# Reading a minibinder interface with a phage connector protein

The target is the phage gp6-like head-tail connector protein from Pseudovibrio.

Target sequence: MSLIELEEVKQHLSISHSYDDVLLTSLIRTAETYAGRYLRCDFGVEFPDGVAEPIKTALSIHIHALYRGRSGETSTGTARLPPGYEVMMAPYRNLAG

Starting minibinder sequence: DNLVDELSAALDRERARDPGPAERRVLDAVRTLLSNIVAVGFSLDEIAANLEPVAAQIRKSYDVEASPVLRRLVAEIERLIRAQRRAAAQ

Folding the sequences together gives this model.
Amino acid sequence: MSLIELEEVKQHLSISHSYDDVLLTSLIRTAETYAGRYLRCDFGVEFPDGVAEPIKTALSIHIHALYRGRSGETSTGTARLPPGYEVMMAPYRNLAG
Amino acid sequence: DNLVDELSAALDRERARDPGPAERRVLDAVRTLLSNIVAVGFSLDEIAANLEPVAAQIRKSYDVEASPVLRRLVAEIERLIRAQRRAAAQ
């Protein structure tokens, strides 16, 4: 169900407070569902023991971009992927085929 | 008429009550999720699945029973999730 935990995301983003836990939870769900569509894969089937670190890095990059964008009242991550996301995901798009 | 429209209306109603800063942060977080989900093009079932852990996190992060705004919001989210799941099971 979950590919990356809230506490993992907070560690990746160097967040030590709980003030944005609800927001981060929502961004995690967004990023995870987007990644499944991006890779055209069912993570529960393809990665039963958990996803590889590059996929977690891509998720963290995506979540970070969405988190920064919240202050402008617009989503910047859904129409345009952040730098590095495609690089991290590229090996897994080819393997799904 | 659907989950997205009903939740959006609930968010607007609660925001109009001029809630305190904590309540506003939660309302804004749920609005952000909804906007992102719609932009990505999630189905109503996928939206309901995404809302479930957010409602749980609100309950974990706040004393929902002490805030009429949060109590109503979480109850509405949970009701909408159940209604969507019943409709999908038909």
């Amino acid at each position: 169900m979950s590919l990356i935990e809230l506490e993992e995301v907070k560690q990746h983003l160097s967040i030590s407070h709980s003030y944005d836990d609800v927001l981060l939870t929502s961004l995690i769900r967004t990023a995870e569902t987007y990644a499944g569509r991006y890779l055209r894969c069912d993570f529960g089937v393809e990665f039963p023991d958990g996803v590889a670190e590059p996929i977690k890095t891509a998720l963290s990059i995506h979540i970070h971009a969405l988190y920064r964008g919240r202050s402008g009242e617009t989503s910047t991550g859904t129409a345009r992927l952040p730098p590095g996301y495609e690089v991290m995901m590229a090996p897994y798009r080819n393997l799904a085929g | 008429d659907n989950l997205v429209d009903e939740l959006s209306a609930a968010l607007d109603r609660e925001r109009a009550r001029d809630p305190g800063p904590a309540e506003r942060r939660v309302l804004d977080a749920v609005r952000t999720l909804l906007s992102n989900i719609v932009a990505v093009g999630f189905s109503l079932d996928e939206i309901a699945a995404n809302l479930e852990p957010v409602a749980a996190q609100i309950r974990k992060s706040y004393d929902v029973e002490a805030s009429p705004v949060l109590r109503r919001l979480v109850a509405e989210i949970e009701r909408l999730i159940r209604a969507q799941r019943r409709a999908a099971a038909q």

Every structure here, and every gain, loss or lack of change, is computed rather than measured.

## Helices 2 and 3

The first candidate pairs Asn36Leu in binder helix 2 with Pro53Tyr in helix 3, and the modelled interface deteriorates sharply against the starting design, our initial reference. There, Asn36 rests against target Thr30 and Pro53 against target Arg29. With both replaced, the binder cannot be placed reliably, and neither mutation can be blamed separately.

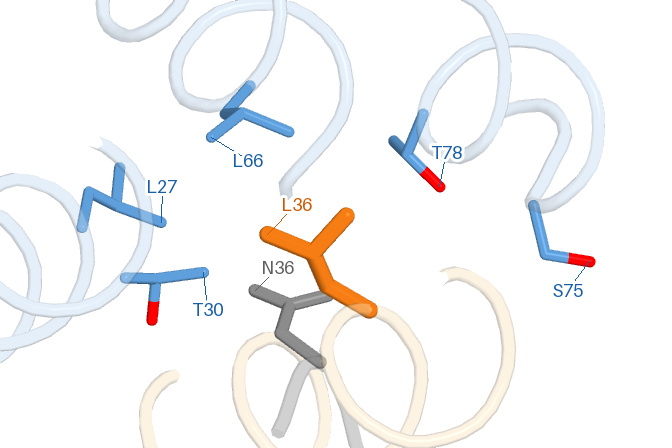
Asn36Leu is shown with target Leu27, Thr30 and Leu66, the old side chain in gray, the new one in orange and target residues in blue. Each close-up shows one of several predicted models, with close polar atoms joined by dashes; a bond that most other predictions lack is treated as absent in the text.

Ser61Phe, in helix 3, is strongly disfavored by the calculation. The serine only grazes target Asp21 and Val22, and the phenylalanine version has no dependable docked arrangement. A bulky, nonpolar ring may fit poorly at this partly acidic edge.

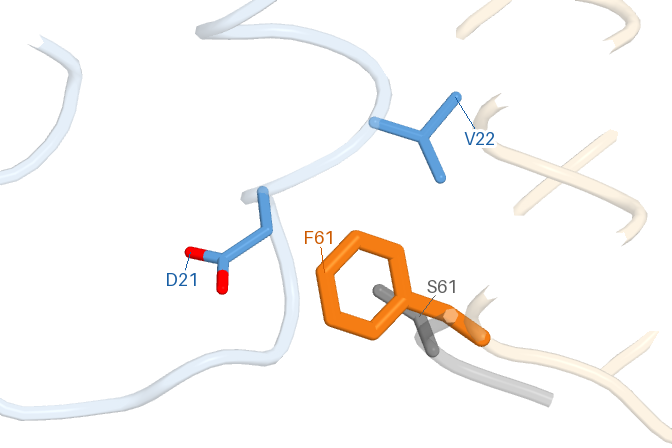
Ser61Phe is shown beside target Asp21 and Val22.

Ala49Asn, also in helix 3, leaves the modelled interface essentially unchanged. Alanine has no consistent partner, while the longer asparagine just reaches target Arg29. So light a touch apparently adds little, and the mutation is not kept.

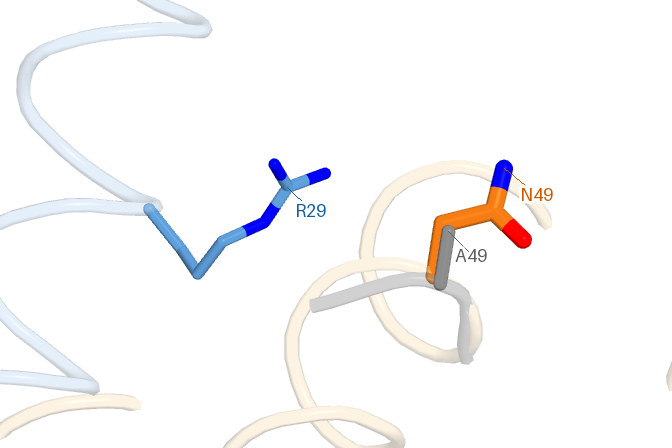
Ala49Asn is shown with target Arg29.

With Ile37Phe in helix 2, the modelled interface improves. Isoleucine makes no lasting contact, whereas the ring lies against target Arg29 and Thr30. Elsewhere, binder Asn50 gains a hydrogen bond to target Arg29, and binder Val54 loses contact with target Thr25. Even polar residues offer carbon surfaces, and the ring probably benefits from covering them. This candidate becomes the reference.

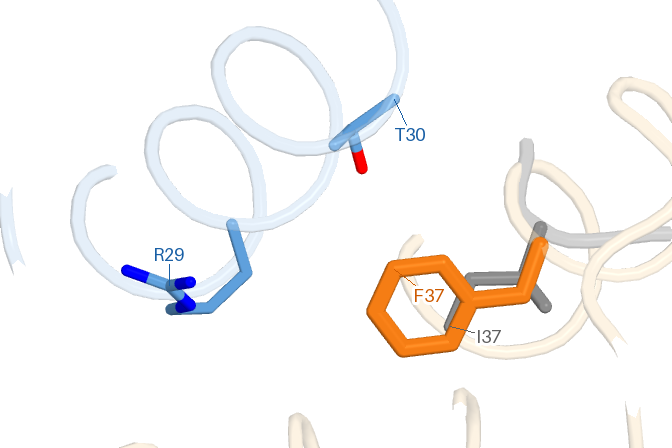
Ile37Phe appears with target Arg29 and Thr30.

## The connecting loop and its flanking helices

The calculation heavily disfavors Arg25Ile in helix 2. In the reference, Arg25 both leans on target Tyr19 and hydrogen-bonds to it; with isoleucine, the binder's placement becomes uncertain. A short side chain branched next to the backbone may be unable to reproduce that interaction.

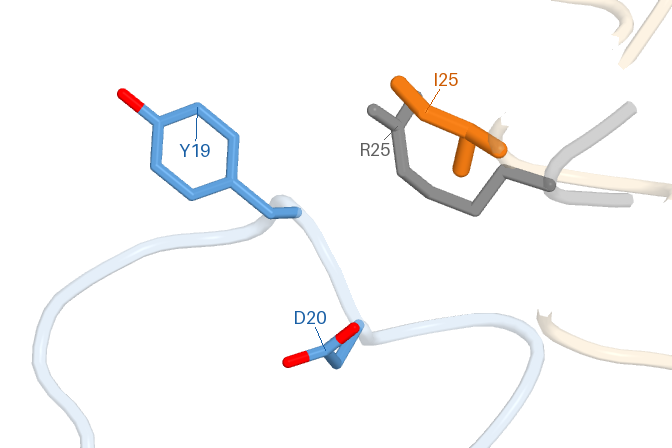
Arg25Ile is drawn with target Tyr19 and Asp20.

Phe42Leu, in the loop between helices 2 and 3, makes the modelled interface deteriorate severely. Phe42 sits against target Thr33 and Arg37, but the leucine variant yields no trustworthy complex. Both side chains are hydrophobic, which suggests that the ring's size and flat shape matter too.

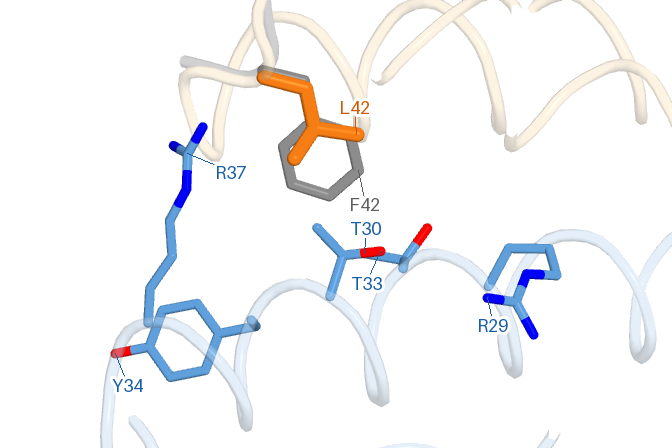
Phe42Leu is laid onto the earlier design's pose, with target Thr33, Tyr34 and Arg37.

Together, Asn36Tyr and Ser61Tyr are strongly disfavored. Asn36 normally meets target Thr30 and Ser61 brushes target Asp21 and Val22, but the new model is too uncertain to assign the tyrosines any contacts. The result echoes Ser61Phe, so a ring at position 61 is a plausible cause, though this pair does not isolate it.

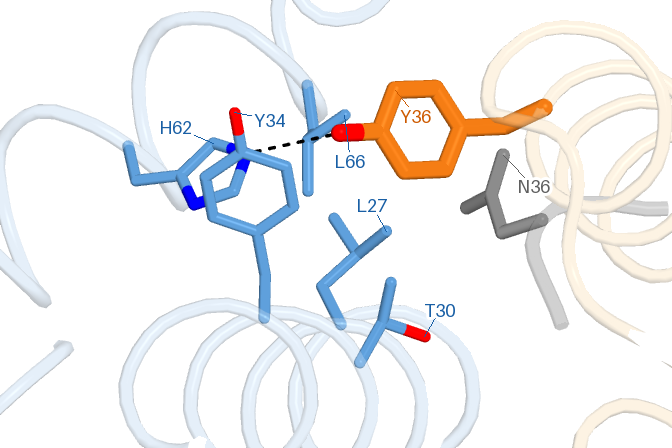
Asn36Tyr is shown among target Leu27, Thr30, Tyr34, His62 and Leu66.

When Arg25Val is combined with Phe42Arg, the modelled interface deteriorates greatly. The pair removes both the group that hydrogen-bonds to target Tyr19 and the ring against target Thr33 and Arg37, and no reliable placement emerges. A new positive charge near target Arg37 could be unfavorable, but the effects cannot be separated.

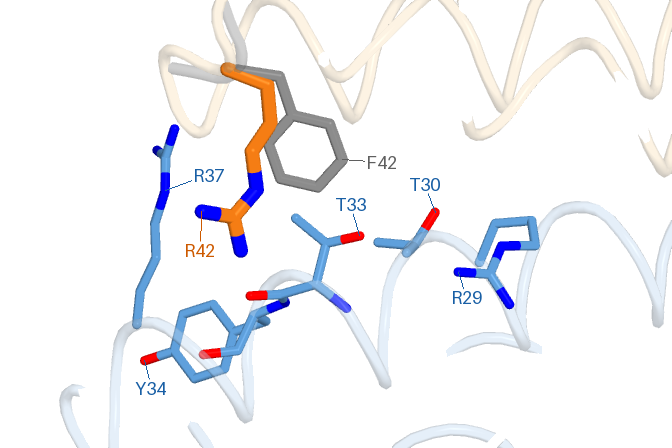
Phe42Arg is superimposed on the earlier design's pose, beside target Thr33, Tyr34 and Arg37.

Phe42Trp is disfavored by a wide margin. Tryptophan is aromatic, like the phenylalanine that contacts target Thr33 and Arg37, yet the binder no longer docks convincingly. Taken with Phe42Leu, this suggests a closely fitted site where neither a smaller aliphatic group nor a larger ring system substitutes.

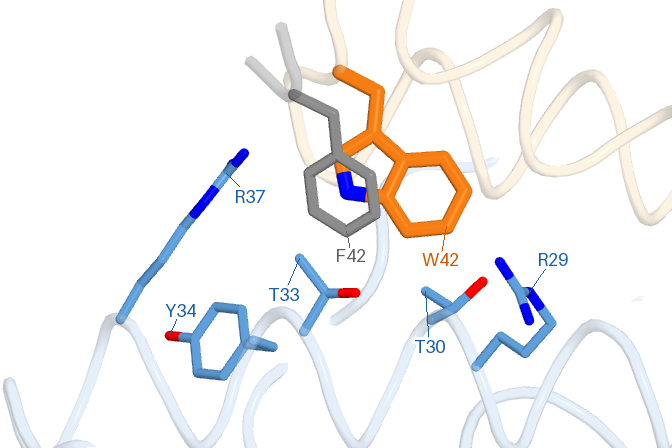
Phe42Trp appears with target Thr30, Thr33, Tyr34 and Arg37.

The next candidate carries Arg25Met and, in helix 3, Asn50Trp, and its modelled interface deteriorates sharply. Both original residues form hydrogen bonds, Arg25 to target Tyr19 and Asn50 to target Arg29. The variant has no well-defined binding position. Lost polar contacts or tryptophan's bulk could be responsible.

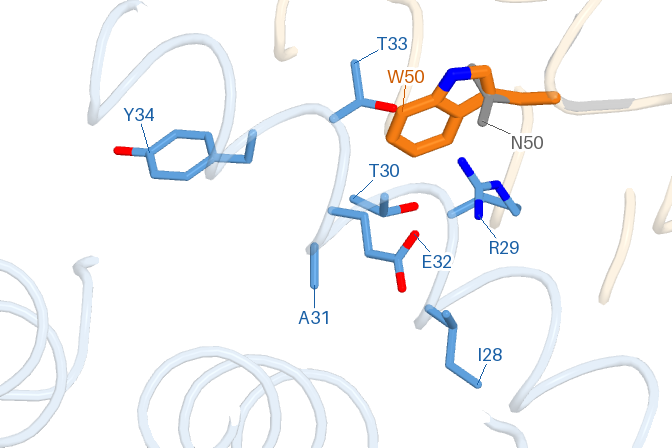
Asn50Trp is laid onto the earlier design's pose, with target Arg29, Glu32 and Thr33.

Phe42Leu with Gln57Ala is heavily disfavored by the calculation. Phe42 contacts target Thr33 and Arg37, while Gln57, in helix 3, lies across target Asp21, Val22 and Thr25. Their replacements cannot be located with confidence. Because Phe42Leu is already very damaging alone, this says little about Gln57Ala.

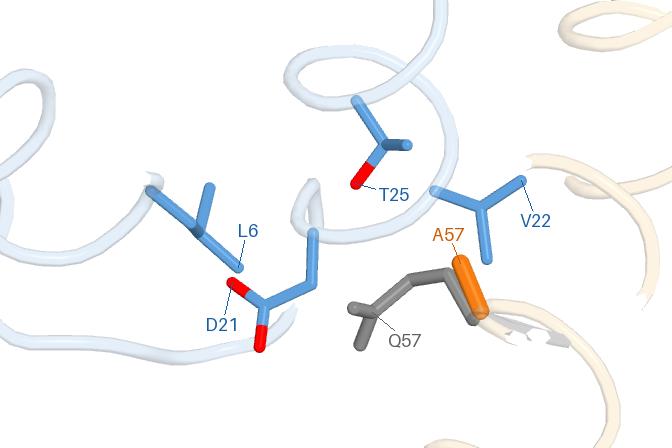
Gln57Ala is drawn with target Leu6, Asp21, Val22 and Thr25.

Arg25Lys brings a large deterioration in the modelled interface. Lysine keeps the positive charge but lacks arginine's flat guanidinium group, and the binder's placement is again unresolved. Charge alone therefore seems insufficient beside target Tyr19, where shape may count for more. The reference still carries only Ile37Phe.

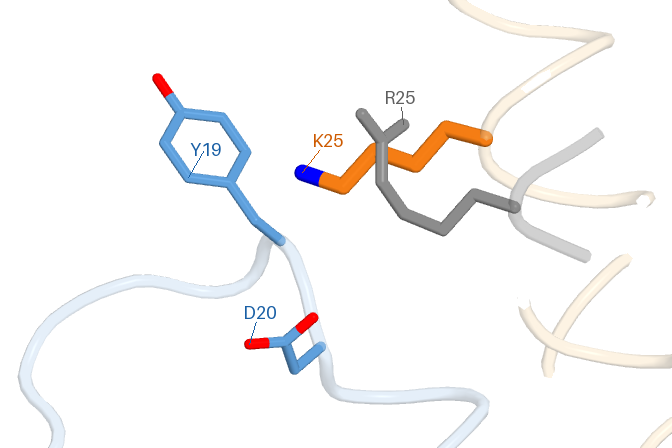
Arg25Lys is shown beside target Tyr19 and Asp20.

## Along the helix surfaces

Leu33Gly, in helix 2, improves the modelled interface greatly. Leucine presses against target Ser26, which glycine hardly reaches. Meanwhile, target Thr30 gains a contact with binder Phe42 and loses one with binder Asn36. Glycine usually costs helix stability, but removing bulk here may let the surfaces settle together more comfortably. The new reference carries Leu33Gly and Ile37Phe.

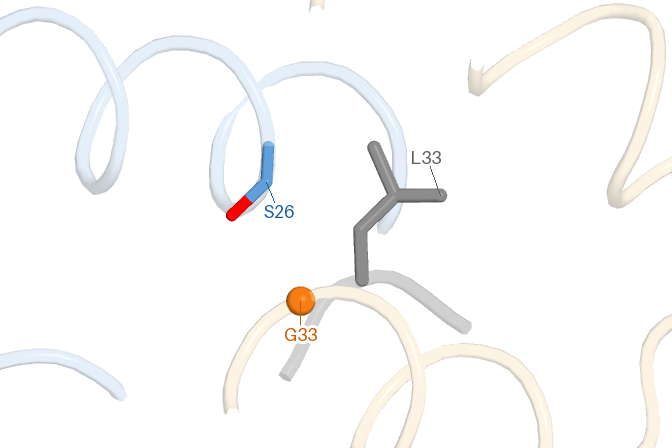
Leu33Gly appears with target Ser26.

Ser61Ala, in helix 3, is about neutral in the calculation. Serine's faint contact with target Asp21 and Val22 disappears with alanine, so the hydroxyl seems dispensable. Set beside the aromatic substitutions, this suggests that position 61 mainly needs to stay small. The reference keeps serine.

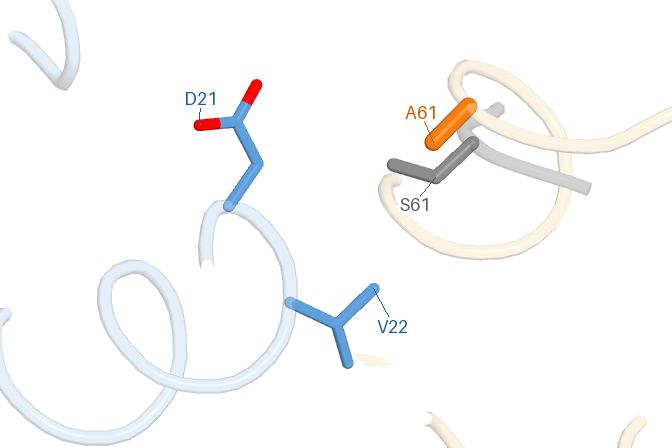
Ser61Ala is drawn with target Asp21 and Val22.

After Arg31Gln in helix 2, the modelled interface is much the same. Neither side chain touches the target consistently, which probably explains why removing the charge matters so little. The mutation is not carried forward.

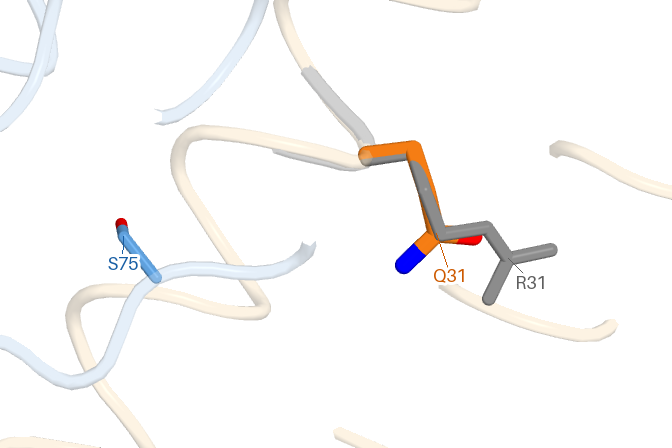
Arg31Gln is shown with target Ser75.

## Around target Arg37, Arg29 and Tyr19

Glu46Trp and Asn50Arg, both in helix 3, are strongly disfavored as a pair. Glu46 forms a salt bridge with target Arg37, whereas Trp46 rests on target Thr33. Arg50 retains Asn50's packing against target Arg29 and hydrogen bond to target Thr33, but loses the hydrogen bond to Arg29. Binder Val40 also parts from target Tyr34, and binder Phe42 from target Thr30. Removing an acid and adding a base near two target arginines is plausibly costly, though neither mutation is tested alone.

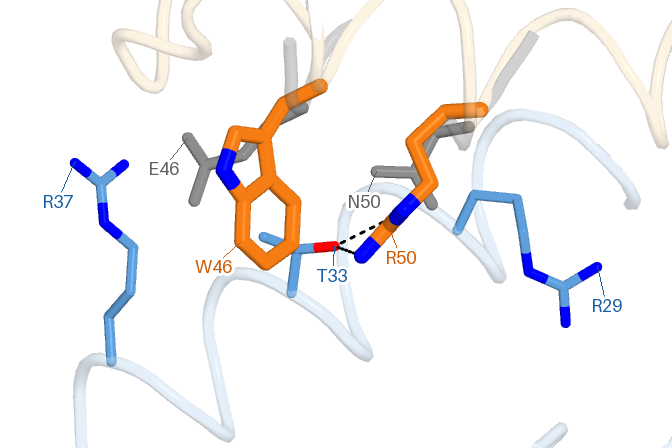
Glu46Trp and Asn50Arg appear with target Arg29, Thr33 and Arg37.

Arg25Leu and Val40Phe, both in helix 2, are favored as a pair and join the reference. Leu25 lies against target Tyr19, as Arg25 does in the Gly33 reference, where it no longer shows a hydrogen bond. Val40 contacts target Tyr34, while Phe40 also reaches target Thr30, His62, Leu66 and Ala79 and makes a backbone hydrogen bond to target Arg37. Binder Phe42 adds target Tyr34, and binder Val54 regains target Thr25. The ring filling a partly hydrophobic pocket is a plausible explanation, but the credit cannot be divided between the mutations.

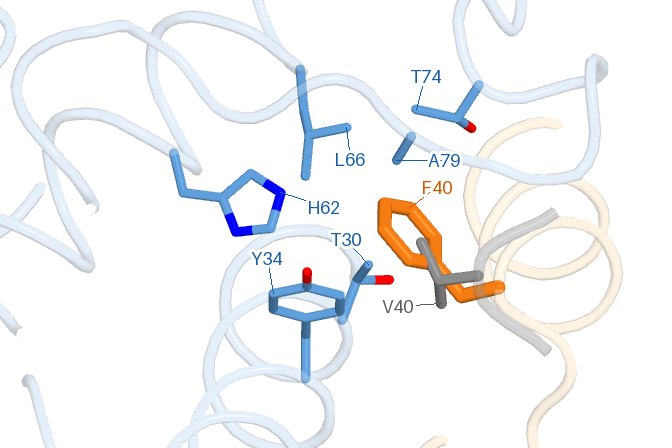
Val40Phe is shown among target Thr30, Tyr34, His62, Leu66 and Ala79.

## The interface as a whole

The best design combines Arg25Leu, Leu33Gly, Ile37Phe and Val40Phe. The calculation favors it strongly over the start, and its interface is predicted with confidence.

Final sequence: DNLVDELSAALDRERARDPGPAERLVLDAVRTGLSNFVAFGFSLDEIAANLEPVAAQIRKSYDVEASPVLRRLVAEIERLIRAQRRAAAQ

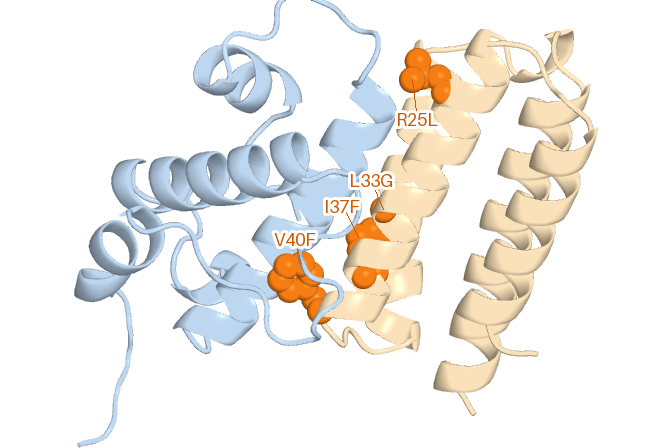
The whole final complex is shown with the target in pale blue, the binder in pale orange and side chains that differ from the start as orange spheres.

The predictions favor phenylalanines at binder positions 37, 40 and 42, covering the target helix from Ser26 to Arg37 and reaching target His62 and Leu66. They also prefer glycine to leucine at binder position 33, opposite target Ser26. Polar partners border these rings: binder Glu46 and backbone hydrogen bonds from Phe40 and Gly41 engage target Arg37, while binder Asn50 hydrogen-bonds to target Arg29 and Thr33. Binder Ala29, Thr32, Val54, Gln57 and Ile58 cover the target stretch from Asp21 to Ser26, although their individual importance is untested.

The predictions argue against replacing Phe42, placing a large ring at binder position 61, or trading Glu46 and Asn50 together for tryptophan and arginine. Binder position 25 calls for care: isoleucine and lysine are disfavored as single mutations, and leucine is seen only alongside Gly33 and Phe40. The supported choices against target Tyr19 are therefore arginine or, in that setting, leucine.